A tryptophan is the landmark of this site, its broad ring lying among prolines and other nonpolar side chains. The target is a DUF479 domain-containing protein from Gammaproteobacteria, and the design is a 78-residue minibinder.

Target sequence: MNYLGHLYLAGSDPDMQVGGLLGDFVKGPLRGDYPPRIEAGIQLHRRVDALCDSLPATRQLLELFPAPWRRYGGIVIDVVFDHLLARDWDDFHPQPLGDFCQTFYRTLASHREVLPERARAFCDRAPALRWLESYRDAEQIPRVLAHIGQRLRRVVPLEQAWPPMQPFAATFEQGFRASLAALNQAIAGPAAGITDGPCLDVEVRL

Starting binder: MEREEDDEGSDEDYRERLEERLEFLIEAIEIQIAFAKHLATTGLATKERVKQIIRYARKMIRKFIKEMLETIELLLEL

Co-folded model of the target and the binder:
Amino acid sequence: MNYLGHLYLAGSDPDMQVGGLLGDFVKGPLRGDYPPRIEAGIQLHRRVDALCDSLPATRQLLELFPAPWRRYGGIVIDVVFDHLLARDWDDFHPQPLGDFCQTFYRTLASHREVLPERARAFCDRAPALRWLESYRDAEQIPRVLAHIGQRLRRVVPLEQAWPPMQPFAATFEQGFRASLAALNQAIAGPAAGITDGPCLDVEVRL
Amino acid sequence: MEREEDDEGSDEDYRERLEERLEFLIEAIEIQIAFAKHLATTGLATKERVKQIIRYARKMIRKFIKEMLETIELLLEL
Repeated sequence: MNYLGHLYLAGSDPDMQVGGLLGDFVKGPLRGDYPPRIEAGIQLHRRVDALCDSLPATRQLLELFPAPWRRYGGIVIDVVFDHLLARDWDDFHPQPLGDFCQTFYRTLASHREVLPERARAFCDRAPALRWLESYRDAEQIPRVLAHIGQRLRRVVPLEQAWPPMQPFAATFEQGFRASLAALNQAIAGPAAGITDGPCLDVEVRL
Repeated sequence: MEREEDDEGSDEDYRERLEERLEFLIEAIEIQIAFAKHLATTGLATKERVKQIIRYARKMIRKFIKEMLETIELLLEL
């Protein structure tokens, strides 16, 4: 999952959502530099990434990528999954995507002074660009991949990996729905009527 | 922040950017070949899908080679 997926999976708690964003910007052990609910959101973000990478649907999609490029396949999958989540948003959330994103931008702005520098840049720029909402447009897939490729340690033409995958759109849609269902089940825990299968215990280790 | 303006190495910086552009374009070509080869040899795609991917790869590789040759001409002018 990418930005939008992590915000969706963080639930309705605003501080968990801020942590869901910050998981892409905050590295290393959590040391209490952020409010406890924000750090819990960062930990959930990290757990979601680990779980998503282990899912059979994600691993099956990775096989479509040649071995030298499989290391980037997870990034491509995450961006495509955010597109599919945004495109089909009304199936997953009662609040319209636009309202969900605008509420999040305001929450993020209210925390601006505690954000790390790169997250603050997102806070300042994403609302005017409608960055999260723009994932609804399939043309955002190559744009986001090009953006990520320019920011890697070595510049990589990552957007060139998507066109060979487009004939597998139905496979990506099936993998997205299976992966999101598994993630929702793992995060909701026993209170959602799920048995004692894989339990996502998001406890902040300080 | 105090930024020292080095001597006018604008040609040196420009040359480095052009050389990085060539490396980027070479890798873009390699991606198209690697994905086409992978999908053609693993049975993960139908022959029709692989032909579709090859047609796209030909178009993109032609574009990238053209851009590479233009970049080399710019390097010559330095």

The structures are computed rather than measured, and so is every verdict on whether a change helps binding, harms it or leaves it alone.

The binder's first helix runs past the target's Pro157, Trp69 and Pro66, while its second lies beside the target's Pro163, Pro164 and Pro167. Each trial makes one change to the running best, initially the starting binder.

Problem: What happens when the binder's leucine 39, in the first helix, is changed to methionine?

Solution: Predicted binding is reduced. Leucine rests against the target's Phe168, and methionine adds the target's Leu64. However, the binder's Gln32 loses a hydrogen bond to the target's Gln160, and its Ile53 leaves the target's Pro164. The longer side chain may unsettle its neighbours.

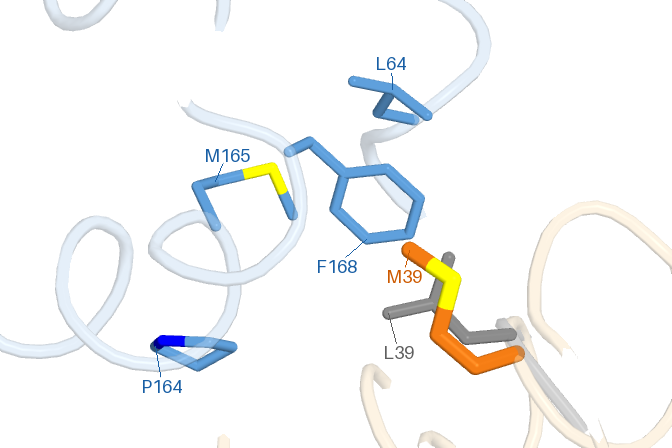
Leucine 39 to methionine, with the old side chain gray, the new one orange and the target's Leu64, Pro164, Met165 and Phe168 blue. Each close-up shows one of several predicted models, with close polar atoms joined by dashes; the discussion ignores those that don't recur across predictions.

Problem: How does isoleucine 53 to glutamate, in the second helix, fare?

Solution: By the model, the binder is far less likely to bind. Isoleucine lies against the target's Pro164, whereas the variant finds no reliable placement. A charge is probably costly against that nonpolar ring.

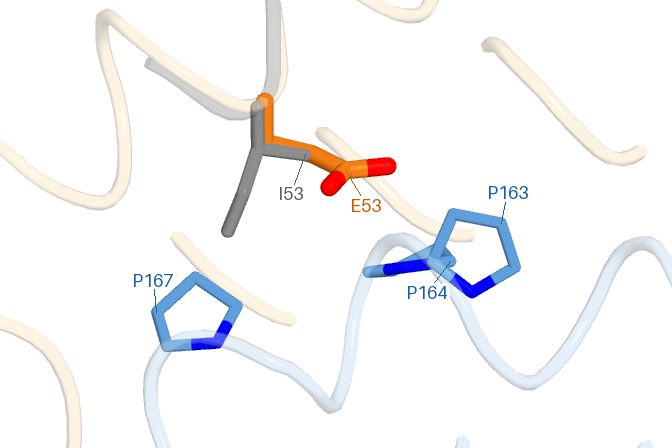
Isoleucine 53 to glutamate, overlaid on the earlier pose, near the target's Pro163, Pro164 and Pro167.

Problem: What about glutamate 27 to phenylalanine, in the first helix?

Solution: This change reduces predicted binding. Both side chains touch the target's Trp69 and Pro157, and phenylalanine adds Val156. Only glutamate forms a salt bridge with the target's Arg154, which appears to be worth more than the extra packing.

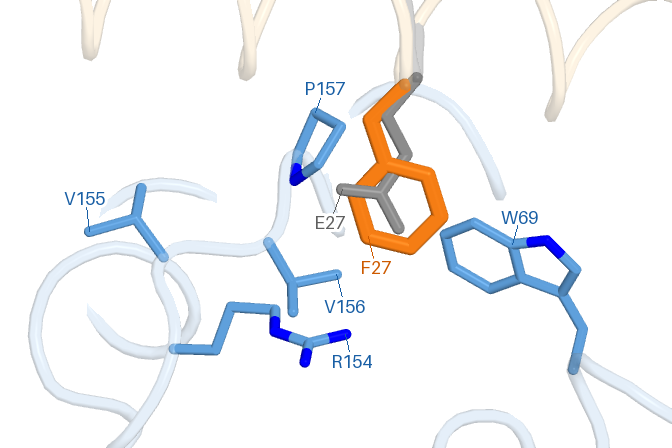
Glutamate 27 to phenylalanine beside the target's Trp69, Arg154, Val156 and Pro157.

Problem: What follows from leucine 39 to isoleucine?

Solution: The model makes binding less likely. Isoleucine keeps the target's Phe168 and adds Leu64, and the binder's Ile53 trades Pro164 for Phe168. The binder's Gln32 again loses a hydrogen bond to Gln160. Since leucine and isoleucine are equal in size, shape seems to matter here.

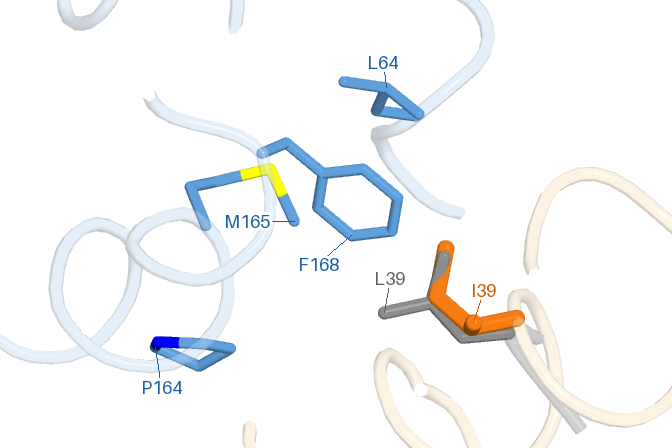
Leucine 39 to isoleucine near the target's Leu64 and Phe168.

Problem: And isoleucine 53 to tryptophan?

Solution: Predicted binding falls. Tryptophan covers the target's Pro163 as well as Pro164, and the binder's Leu44 gains Phe168. But along the first helix, Gln32 loses its bond to the target's Gln160 backbone, Phe35 leaves Trp69, and His38 leaves Leu64. The bulky ring may nudge that helix aside.

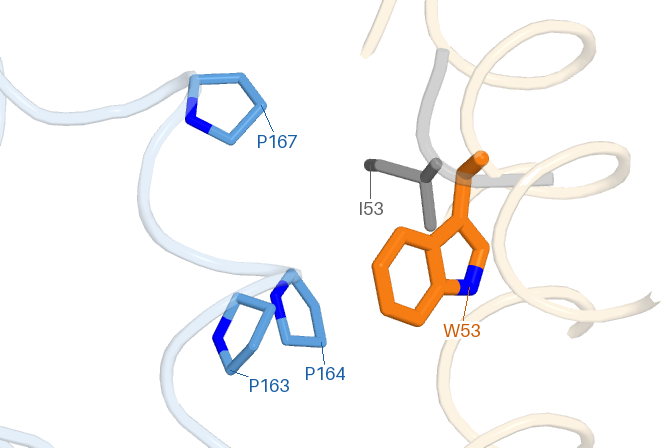
Isoleucine 53 to tryptophan by the target's Pro163, Pro164 and Pro167.

Problem: What does phenylalanine 64 to methionine do in the binder's second helix?

Solution: Predicted binding is essentially unchanged. Phenylalanine leans on the target's Gln160, which methionine only grazes, while the binder's Ala28 now meets it. The ring seems dispensable, but the starting binder remains the running best.

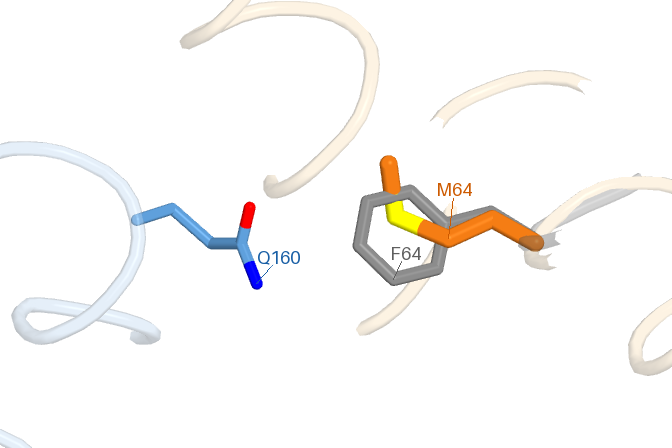
Phenylalanine 64 to methionine next to the target's Gln160.

Problem: What is the effect of phenylalanine 35 to tryptophan, in the first helix?

Solution: Predicted binding is greatly reduced. Phenylalanine nestles among the target's Phe65, Pro66, Trp69, Ala161, Pro164 and Met165. With tryptophan, no dependable complex emerges, suggesting that this hollow cannot take a larger ring.

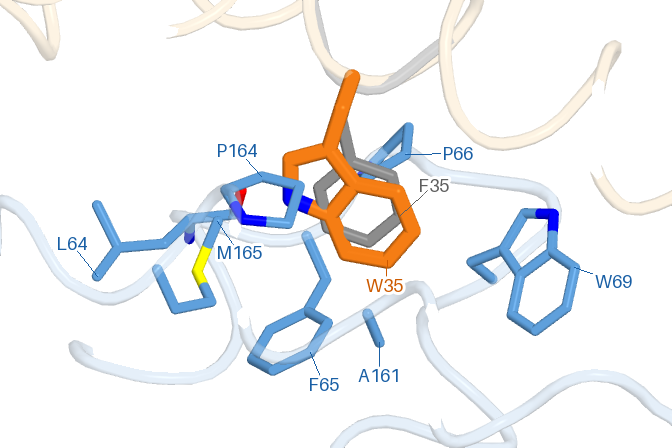
Phenylalanine 35 to tryptophan among the target's Phe65, Pro66, Trp69, Pro164 and Met165.

Problem: How about phenylalanine 35 to glutamate?

Solution: Binding becomes far less likely in the model, again without a trustworthy pose. Glutamate would replace the ring's nonpolar contacts with a buried charge. The hollow apparently selects for both size and chemistry.

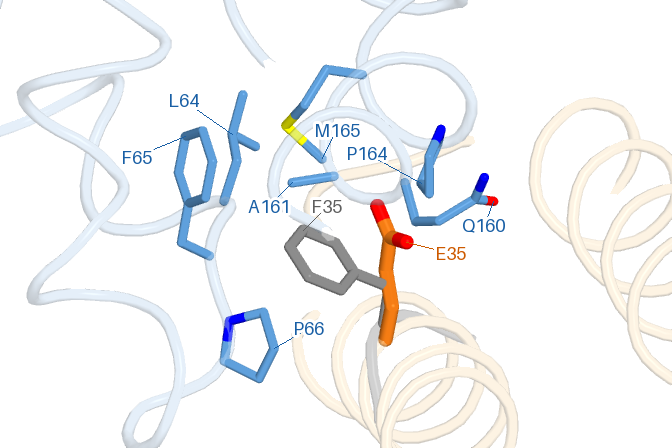
Phenylalanine 35 to glutamate, overlaid on the earlier pose, among the target's Phe65, Pro66, Pro164 and Met165.

Problem: What comes of isoleucine 31 to methionine, in the first helix?

Solution: Predicted binding is improved, and Met31 is carried forward. It retains isoleucine's contacts with the target's Trp69, Pro157 and Gln160 and extends to Ala161. The binder's Glu27 gains a hydrogen bond to Trp69, and its Glu30 and Ala34 settle against that ring, although Phe35 leaves it and His38 leaves Phe65. The flexible, unbranched chain may let the helix sit more snugly around the tryptophan.

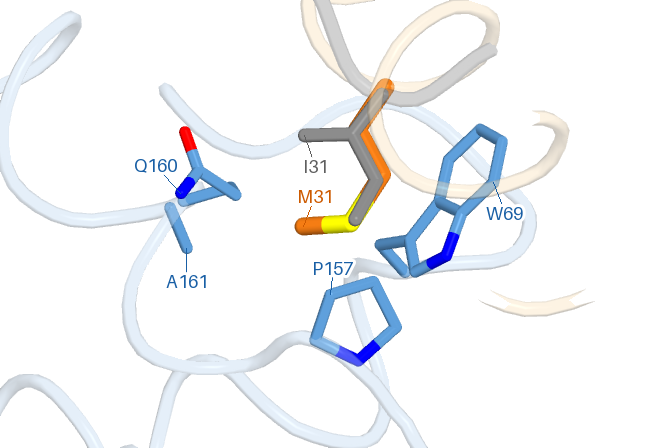
Isoleucine 31 to methionine with the target's Trp69, Pro157, Gln160 and Ala161.

Problem: With Met31 in place, how does leucine 39 to phenylalanine compare?

Solution: The variant is less likely to bind, by the model. Leucine now touches the target's Leu64 and Phe168, and phenylalanine adds Met165. The binder's His38 regains Phe65, but its Glu27, Glu30 and Ala34 lose their new links to Trp69. Each replacement at position 39 thus gains nearby and loses elsewhere, suggesting that leucine best suits the overall fit.

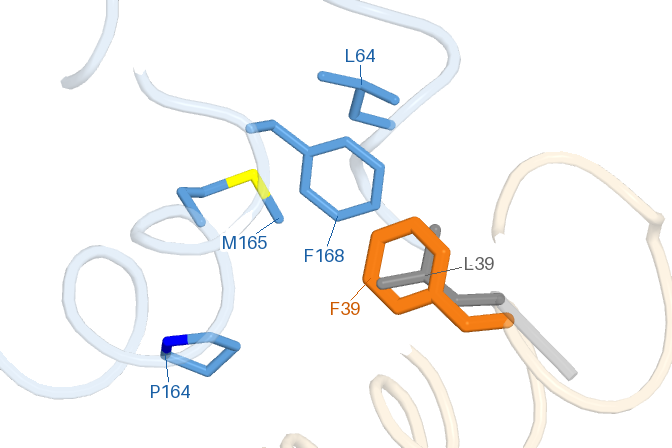
Leucine 39 to phenylalanine near the target's Leu64, Met165 and Phe168.

Problem: Where does histidine 38 to tyrosine, in the first helix, lead?

Solution: Predicted binding drops sharply. Histidine hydrogen-bonds to the backbone of the target's Glu63 and touches Leu64 and Pro66. The variant docks differently, with tyrosine against Gln160, Pro163 and Pro164. These contacts do not reveal why it moves.

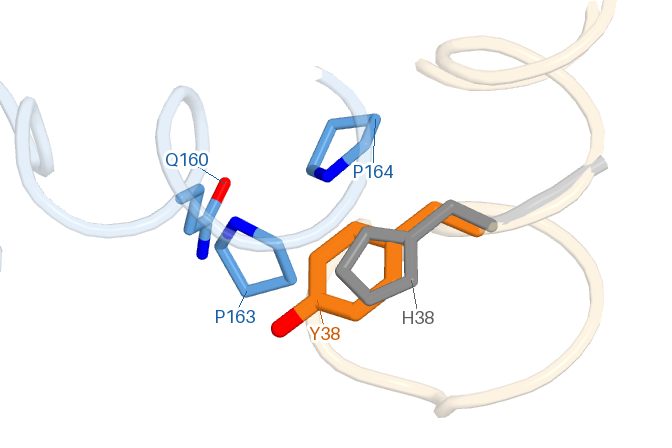
Histidine 38 to tyrosine, with the old binder overlaid on the variant's pose, by the target's Gln160, Pro163 and Pro164.

Problem: What happens with arginine 49 to glutamine, in the second helix?

Solution: By the model, the binder is more likely to bind, so Gln49 joins Met31 in the running best. Both arginine and glutamine touch the target's Pro167 and hydrogen-bond to its backbone. Glutamine also meets the target's Phe168, as the binder's Ile53 now does. A shorter, neutral side chain plausibly suits this nonpolar loop better.

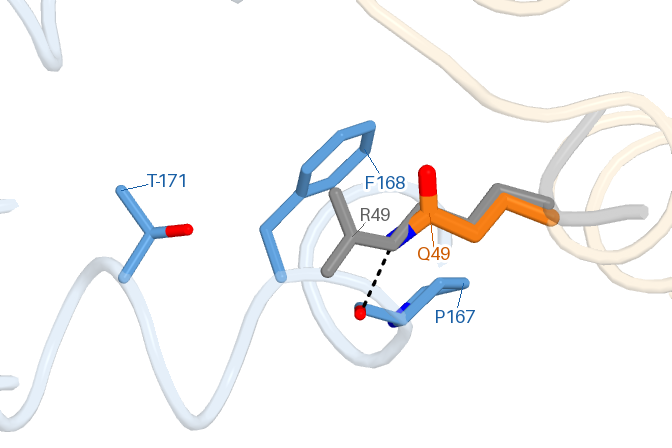
Arginine 49 to glutamine beside the target's Pro167, Phe168 and Thr171.

Problem: What about glutamine 52 to methionine, a helical turn along?

Solution: Predicted binding holds about level. Either side chain rests on the target's Pro167, so the more hydrophobic one seems to add little. Gln52 stays.

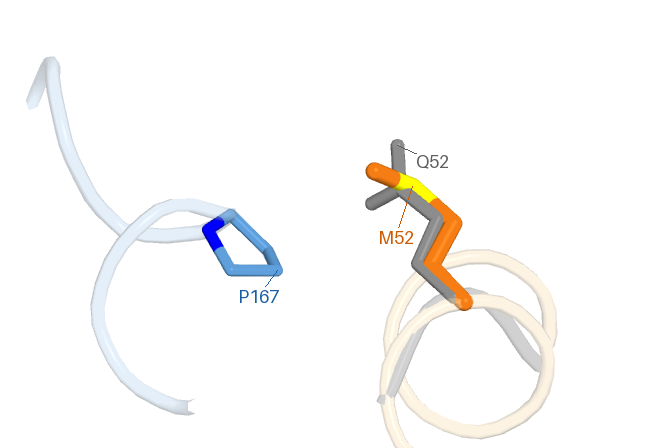
Glutamine 52 to methionine by the target's Pro167.

Problem: How does phenylalanine 24 to tryptophan, in the first helix, turn out?

Solution: The model finds binding about equally likely. Tryptophan keeps the target's Pro157 and exchanges Val155 for Gln160, while the binder's Gln32 loses a hydrogen bond to Gln160. Gains and losses may cancel, and Phe24 is kept.

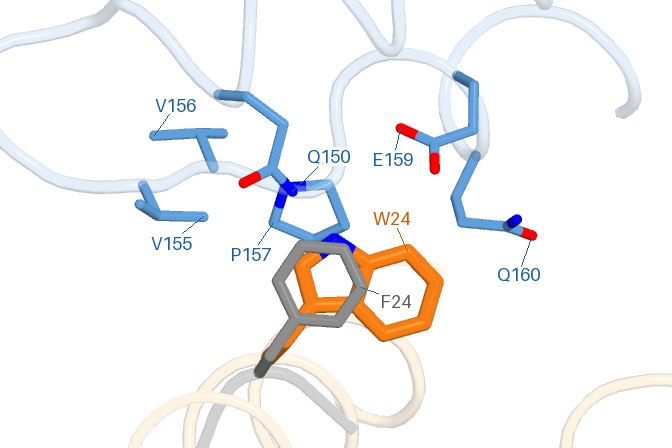
Phenylalanine 24 to tryptophan near the target's Val155, Pro157 and Gln160.

Problem: What does histidine 38 to tyrosine do with Gln49 present?

Solution: Predicted binding is about the same, so His38 stays. Tyrosine preserves histidine's contacts, adds the target's Phe65 and hydrogen-bonds to its Arg70. The binder's Ile53 regains Pro164, but its Ala34 leaves Pro66 and its Leu44 leaves Glu63. Tyrosine evidently can fit in the model, and the contacts do not explain why it behaves so differently alongside Arg49.

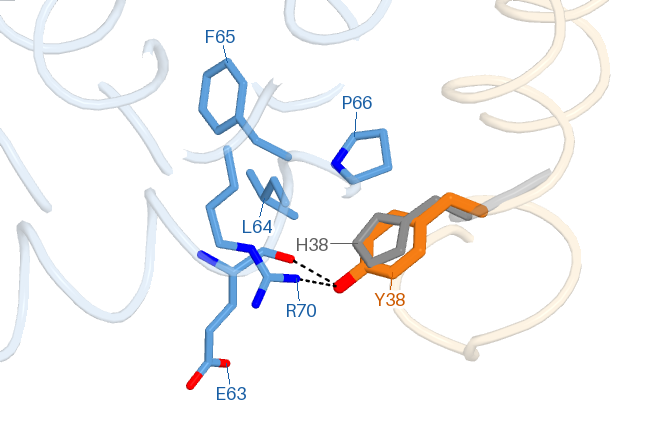
Histidine 38 to tyrosine among the target's Glu63, Leu64, Phe65, Pro66 and Arg70.

The best design overall combines isoleucine 31 to methionine with arginine 49 to glutamine, and the model finds it far more likely to bind than the starting binder.

Final binder: MEREEDDEGSDEDYRERLEERLEFLIEAIEMQIAFAKHLATTGLATKEQVKQIIRYARKMIRKFIKEMLETIELLLEL

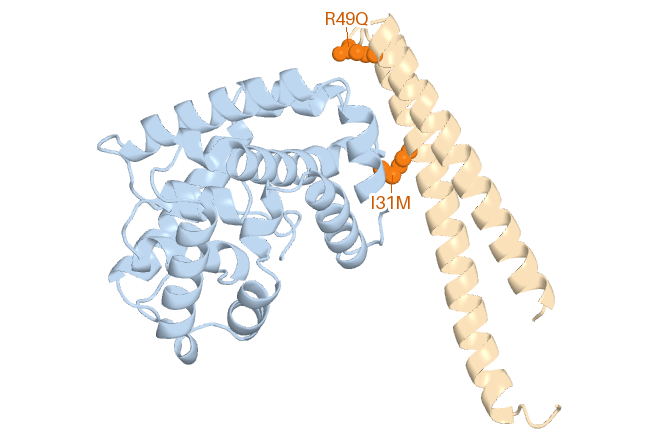
The final complex, with the target pale blue, the binder pale orange and the changed side chains as orange spheres.

What does this target want? The predictions favor a nonpolar core, with the binder's Phe35 in the hollow by the target's Phe65 and Met165, flexible Met31 beside the target's Trp69, and Leu39 and Ile53 against the target's Phe168. Around that core, they favor a glutamate at binder position 27 to pair with the target's Arg154, and a neutral glutamine at 49 to bond with the Pro167 backbone. Binder positions 24, 52 and 64 tolerate the alternatives tried, while tyrosine at 38 is unreliable. The predictions argue against glutamate or tryptophan at 35 and 53, against giving up the salt bridge, and against replacing Leu39 for a local contact at the expense of the wider interface.